User: The target is a 3'-phosphoesterase, or possibly one domain of it: MSLKAYKKKRKFAKTPEPSATIKKSSGKKLIFVVHEHHASHLHWDLRLEMDGVLKSWAVPKIPPITKNIKRLAIQVEDHPLAYANFHGIIPEGNYGAGKMIIWDKGKYNLLDKNPKKIIAELHGKKLKGKYALIKTSYGNKKGWLFFKI

The starting design is a 77-residue minibinder: EEEEDDDFDFSFAEMYDFDEIFDEFVEEVRRERGGSVEGVLAFFIVDADDEDEEDQEAFQEFFEEFDEFVRRRRRRR

In silico complex, binder last:
């Protein structure tokens, strides 16, 4: 659990993105957010509050709303909890430059977790119900399978 | 510190088309082996014991099968 990679990729004097501050979570108010990220390639960033940070995955296509869709989710650097409320424009010249929109947001219940599996019940406006993230060997161990159960 | 995007072992096109590639694998398992990928995934989510080595090995072997499917698919191109 570290924000080191998040800090290294950003110049906070030149971006409106939140600083790399770690706060400990009580574990009773776990949040999730999905950002729609209009960067060089349109993608969706799934972020789950876990251990005081937002664990994050880049999803190349719209997140699965129905059970028949299996998506690739590529794990990326952890983000600070404050990022859950972030939206707006990251200026050109910065890592991830482009427009960031909150696509979905809510609370979630962590139902099961091990190094290769996360089972979560999402209470968003778009993503509702039980979801699985299952780590694969794909993408040099950064690729996860993301789907509704 | 490593850059995560530079570590991928497959192209952006394969990342973007992953769901189509995975669907092809699902069809192969159904057609050629009479199996159900969704049934296997349901087992690993609900029934498989995290501490049971045989269950965890079966899970790993399943995704190794998928990896091999992708390598075969690449060779056909």
């Amino acid at each position: 659990m570290s924000l080191k990679a998040y800090k290294k990729k950003r110049k906070f004097a030149k971006t409106p993105e939140p600083s790399a501050t770690i706060k400990k979570s009580s574990g009773k108010k776990l949040i999730f957010v999905v950002h729609e990220h209009h960067a060089s390639h349109l993608h969706w960033d799934l972020r789950l509050e876990m251990d005081g940070v937002l664990k994050s995955w880049a999803v190349p296509k719209i997140p699965p709303i129905t059970k028949n869709i299996k998506r690739l989710a590529i794990q990326v650097e952890d983000h600070p909890l404050a990022y859950a409320n972030f939206h707006g424009i990251i200026p050109e010249g910065n890592y991830g430059a482009g427009k960031m929109i909150i696509w979905d947001k809510g609370k979630y219940n962590l139902l099961d977790k091990n190094p290769k599996k996360i089972i979560a019940e999402l209470h968003g406006k778009k993503l509702k119900g039980k979801y699985a993230l299952i780590k694969t060997s794909y993408g040099n161990k950064k690729g996860w399978l993301f789907f509704k159960i | 510190e490593e850059e995560e995007d530079d570590d991928f072992d497959f192209s952006f096109a394969e990342m973007y088309d992953f769901d189509e590639i995975f669907d092809e694998f699902v069809e192969e398992v159904r057609r050629e082996r009479g199996g159900s990928v969704e049934g296997v995934l349901a087992f690993f989510i609900v029934d498989a014991d995290d501490e049971d080595e045989e269950d965890q090995e079966a899970f790993q072997e399943f995704f190794e099968e998928f990896d091999e499917f992708v390598r075969r698919r690449r060779r056909r191109r």

How does it sit?

Expert: Its three helices and opening loop meet the target's strands and loops. Binder F8, F10, M15 and F18 cover a patch around target L72, I74 and Y138, while binder D19 forms salt bridges with target K61 and R71. Helices 2 and 3 bring hydrophobic side chains to the region around target I134 and L145. All structures and binding effects here come from a computer model and are not measurements.

User: What happens with F12->Q + D67->Y?

Expert: The calculation strongly disfavors the pair. Binder F12, in helix 1, rests against target H41, and D67, in helix 3, hydrogen-bonds to target S137. The variant cannot be placed reliably, and either edit could be responsible.

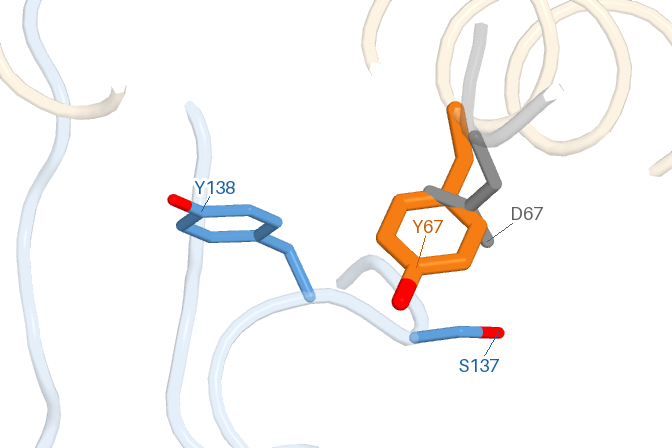
Binder D67->Y near target S137 and Y138, with the old side chain gray, the new one orange and target residues blue. Each close-up shows one of several predicted models, with close polar atoms joined by dashes; some don't hold up in repeat predictions, and the text doesn't count them.

User: And E4->F + D67->M?

Expert: This is also heavily disfavored, with no dependable binding arrangement. Binder E4, in the opening loop, only grazes target K9, while methionine cannot replace D67's hydrogen bond. Losing that bond may matter in both rounds, but D67 is never changed alone.

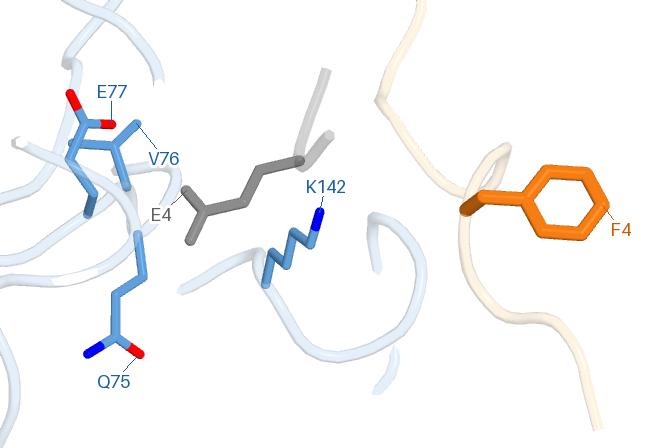
Binder E4->F, overlaid on the earlier pose, near target Q75, V76, E77 and K142.

User: How about E1->M + E4->K?

Expert: The calculation is indifferent, so the starting design remains the current lead. Binder M1 reaches target N94 and Y95, where E1 had no steady partner, and K4 loses the faint touch on target K9. Neither change appears to count for much.

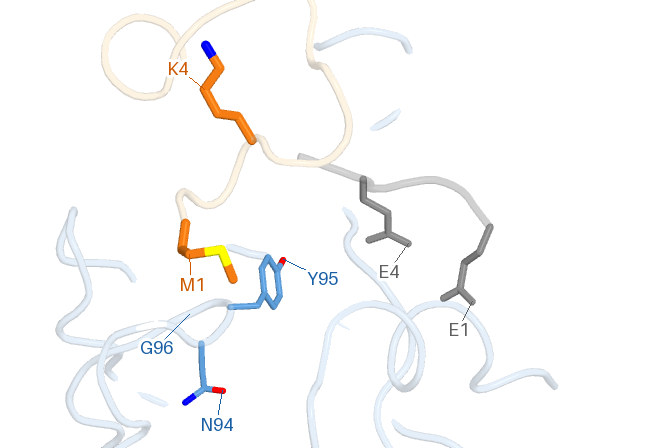
Binder E1->M + E4->K near target N94, Y95 and G96, with the old binder overlaid on the new pose.

User: What does Y16->K do in helix 1?

Expert: It makes no real difference. The ring's contact with target K61 goes, but the backbone hydrogen bond to K61 survives, and binder M15 gains target P60. A bond made through the backbone may explain the tolerance.

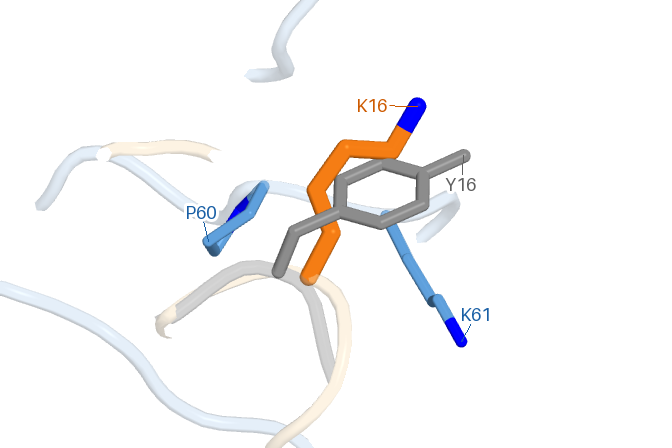
Binder Y16->K beside target P60 and K61.

User: What about D19->I + L41->I?

Expert: Together they are sharply disfavored. Isoleucine cannot form binder D19's salt bridges with target K61 and R71, and it reshapes binder L41, which lies against target L145 and F147 from helix 2. No trustworthy pose emerges, and the two effects cannot be separated.

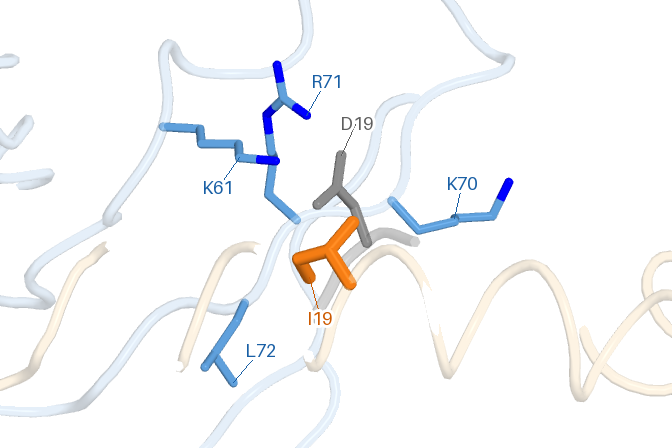
Binder D19->I, overlaid on the earlier pose, near target K61, K70, R71 and L72.

User: And D7->G in the opening loop?

Expert: The result is neutral. Binder D7's backbone hydrogen bond to target N140 disappears and glycine finds no replacement, suggesting that this bond is dispensable.

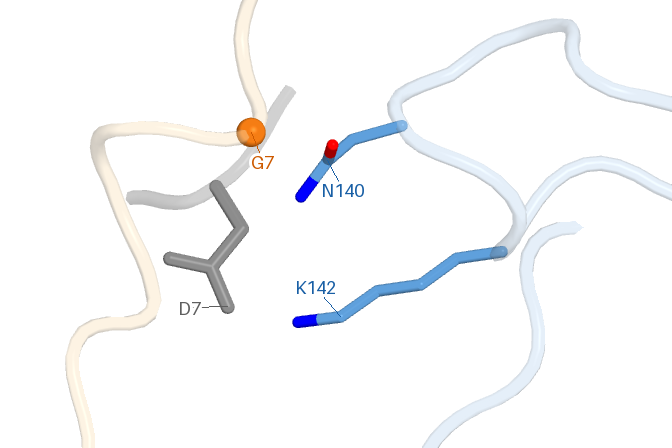
Binder D7->G near target N140 and K142.

User: How does E4->A fare?

Expert: It is neither favored nor disfavored. Only a fleeting touch on target K9 is lost. Since lysine is also tolerated in its paired round, this binder position seems peripheral.

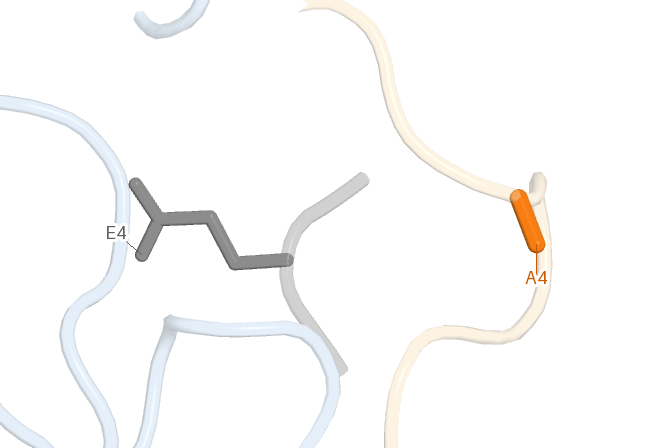
Binder E4->A, with the old binder overlaid on the new pose and no target residue close enough to draw.

User: What comes of F10->I?

Expert: The calculation favors it, and it becomes the current lead. The smaller loop side chain gives up target L72 but stays against target Y138 and G139, and binder E14 gains a hydrogen bond to Y138. Isoleucine may let the binder settle better around that tyrosine while keeping it covered.

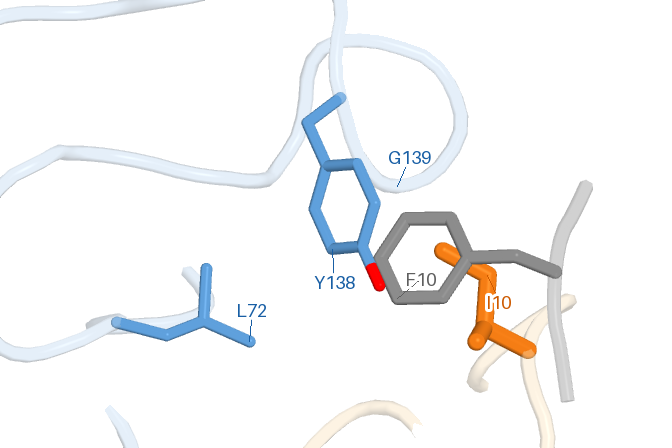
Binder F10->I beside target L72, Y138 and G139.

User: And F12->M?

Expert: This edit is disfavored. In the current lead, binder F12 touches target H41 and P60, whereas methionine keeps only H41. Farther away, binder F59 loses target K116 and binder F63 loses target I134. A rigid ring may brace this edge better than a flexible chain.

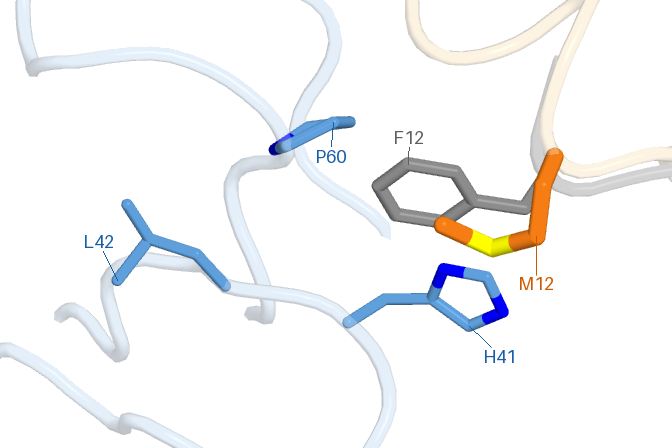
Binder F12->M near target H41, L42 and P60.

User: What about E1->S + F44->I?

Expert: The pair is favored and joins F10->I in the current lead. Binder S1 merely brushes target Y95. In helix 2, F44's backbone hydrogen bond to target K117 gives way to I44's hydrophobic contact with target I134 and L145.

The pose shifts too. Binder D23 replaces E38 as the salt-bridge partner of target K70, and binder Y16 gains target P60. Binder L41 trades target L145 for K70, and binder I45 leaves target I119. Isoleucine's fit against the nonpolar strands is a plausible cause, though neither edit is isolated.

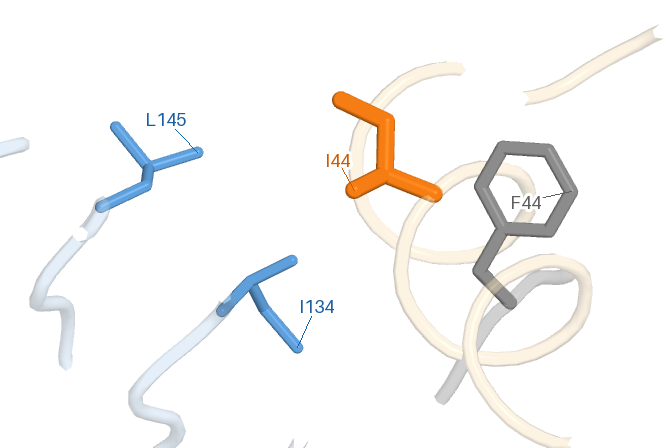
Binder F44->I beside target I134 and L145.

User: What does D49->S do, in the loop after helix 2?

Expert: The calculation sees little change, so it is not kept. Binder D49 skims target N114 and K117, and serine similarly skims N114 and K116. Binder A48 gains a backbone hydrogen bond to target K117, without evident benefit.

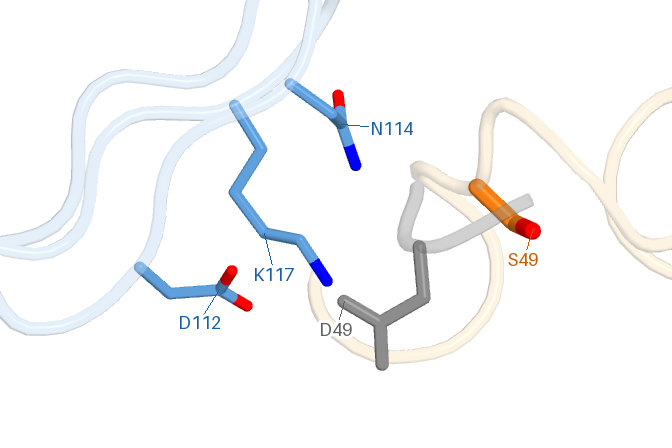
Binder D49->S near target D112, N114 and K117.

User: And V40->I in helix 2?

Expert: It is strongly disfavored. Neither side chain steadily touches the target, yet the pose moves: binder D23 loses its salt bridge to target K70, binder I44 leaves target I134, and binder A48 leaves target K117. The extra bulk may disturb the binder's own packing, though the contacts do not establish that.

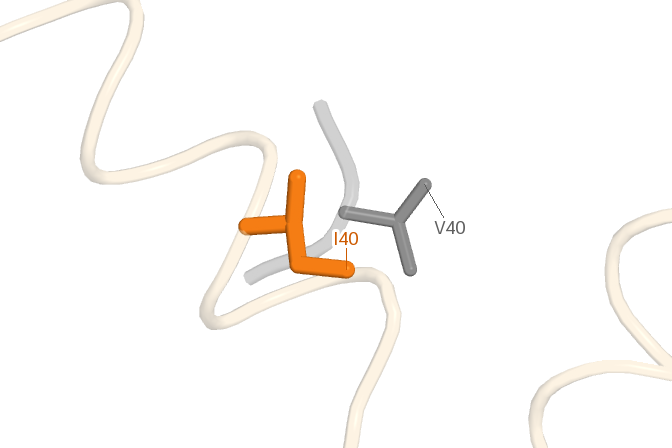
Binder V40->I, with no target residue close enough to draw.

User: How do E38->S + A42->D fare in the same helix?

Expert: The calculation disfavors them by a wide margin. Neither position has a steady target partner before or after. The binder nevertheless shifts, with its F22 leaving target K70 and L145 and its D19 losing packing against target K61, although its F12 gains target P60. Both new residues are weaker helix formers, but the cause remains unclear.

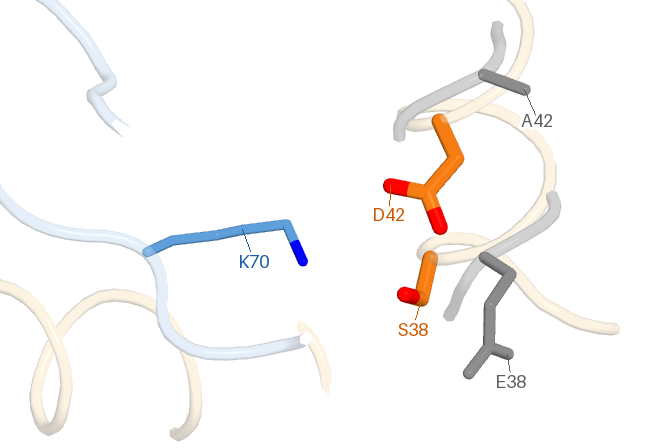
Binder E38->S + A42->D near target K70.

User: What about D49->Y?

Expert: Tyrosine is heavily disfavored. It reaches target I119, and binder F12 gains target P60, but helix 2 loses ground: binder L41 leaves target F147, I44 leaves target I134, and I45 loses a backbone hydrogen bond to target K117. As serine is tolerated, bulk seems a likelier problem than the lost charge.

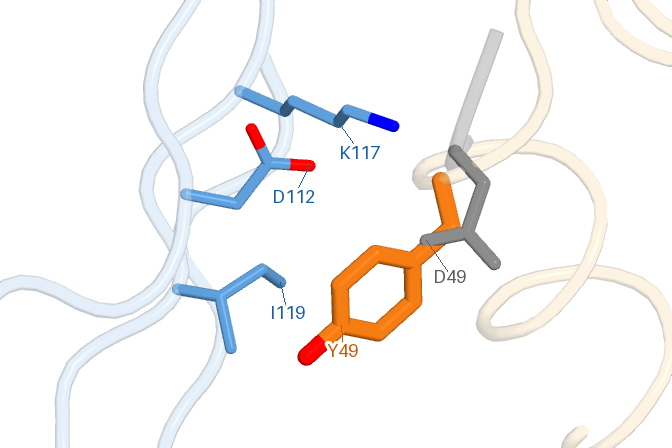
Binder D49->Y near target D112, K117 and I119, with the old binder overlaid on the new pose.

User: And D47->G in helix 2?

Expert: The calculation favors this edit, which is added to the current lead. Neither aspartate nor glycine steadily touches the target, so the contacts do not explain the gain. Easing repulsion within an acidic stretch of the binder is one possibility.

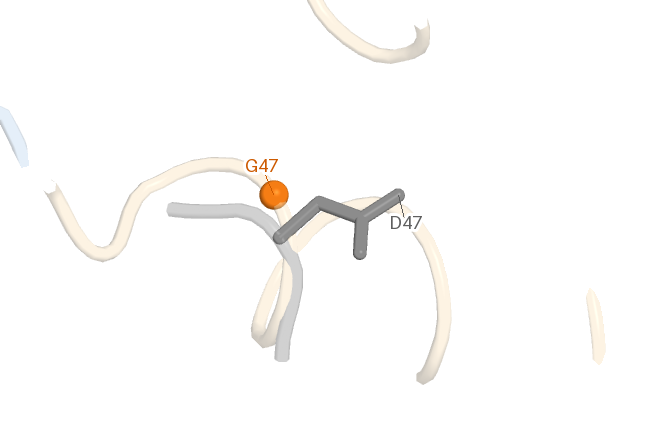
Binder D47->G, with no target residue close enough to draw.

User: What happens with F8->N?

Expert: It is sharply disfavored. Binder F8 lies across target I74 and G139, whereas the small, polar asparagine holds nothing steadily. Binder E14's hydrogen bond to target Y138 also goes, suggesting that the ring anchors the opening loop.

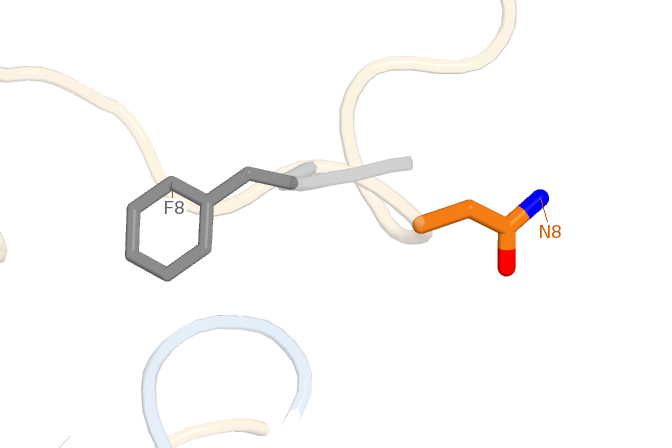
Binder F8->N, with the old binder overlaid on the new pose and no target residue close enough to draw.

User: How about D19->Q?

Expert: Glutamine is strongly disfavored by the calculation. It touches target P60, K61 and R71 and hydrogen-bonds to the backbone of target K70 and L72, but the salt bridges are gone. The pose shifts, giving binder F12 and M15 new neighbors while binder F8 loses target G139 and binder I10 and E14 lose target Y138. Negative charge appears important here, which also fits the earlier pair containing D19->I.

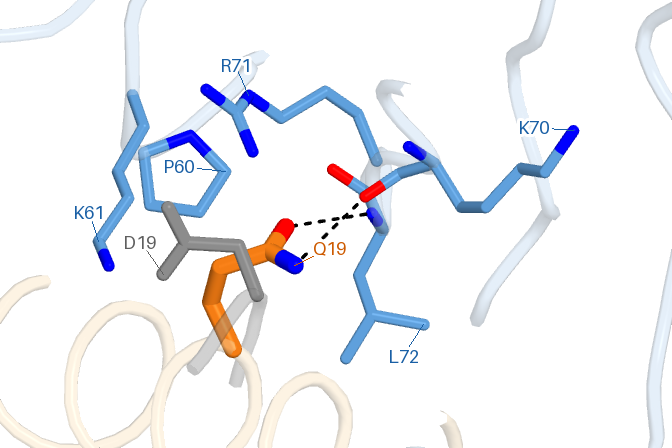
Binder D19->Q near target P60, K61, K70, R71 and L72, with the old binder overlaid on the new pose.

User: And I45->A?

Expert: The calculation heavily disfavors it. Binder I45 sits against target F147 and I149, and alanine makes no steady contact. The binder repositions, its opening loop finding new partners while its F8 leaves target G139. Helix 2 probably needs a larger hydrophobic side chain here to stay seated.

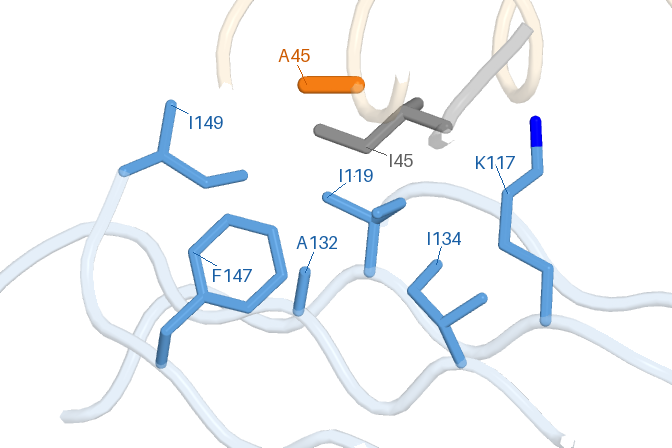
Binder I45->A near target K117, I119, A132, I134, F147 and I149.

User: Which design comes out best overall?

Expert: The one carrying E1->S + F10->I + F44->I + D47->G, which is strongly favored over the start and has a confidently predicted interface: SEEEDDDFDISFAEMYDFDEIFDEFVEEVRRERGGSVEGVLAFIIVGADDEDEEDQEAFQEFFEEFDEFVRRRRRRR

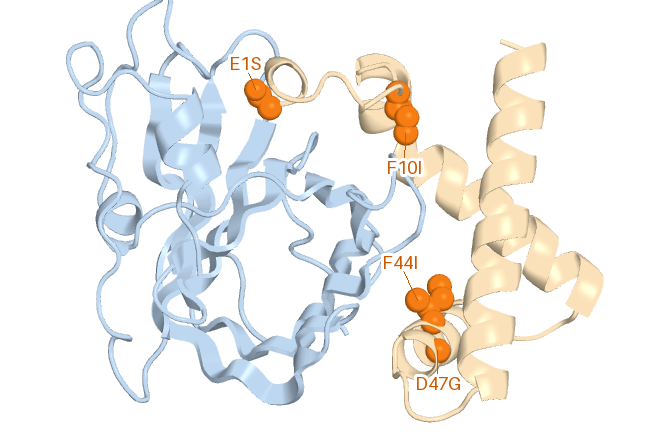
The final complex, with the target pale blue, the binder pale orange and side chains that differ from the start as orange spheres.

User: What does this target want from a binder?

Expert: The predictions favor hydrophobic cover over two regions. Around target I74, Y138 and G139, they prefer a large nonpolar residue such as phenylalanine at binder position 8 and isoleucine at 10, with binder E14 hydrogen-bonding to Y138. Across target I134, L145, F147 and I149, they favor binder I45 and probably I44. Binder M15, F18, F22 and the helix 3 phenylalanines extend this cover, though their roles are untested.

Beside target K61 and R71, the predictions favor an acidic residue at binder position 19, and near target H41, an aromatic ring at 12. Binder D67's hydrogen bond to target S137 may be worth preserving, and glycine is preferred to aspartate at binder position 47.

The changes to avoid are shrinking binder F8 or I45, neutralizing D19, and adding bulk at 40 or 49. Even helix 2 positions that do not touch the target call for care, since editing them can shift the whole predicted interface.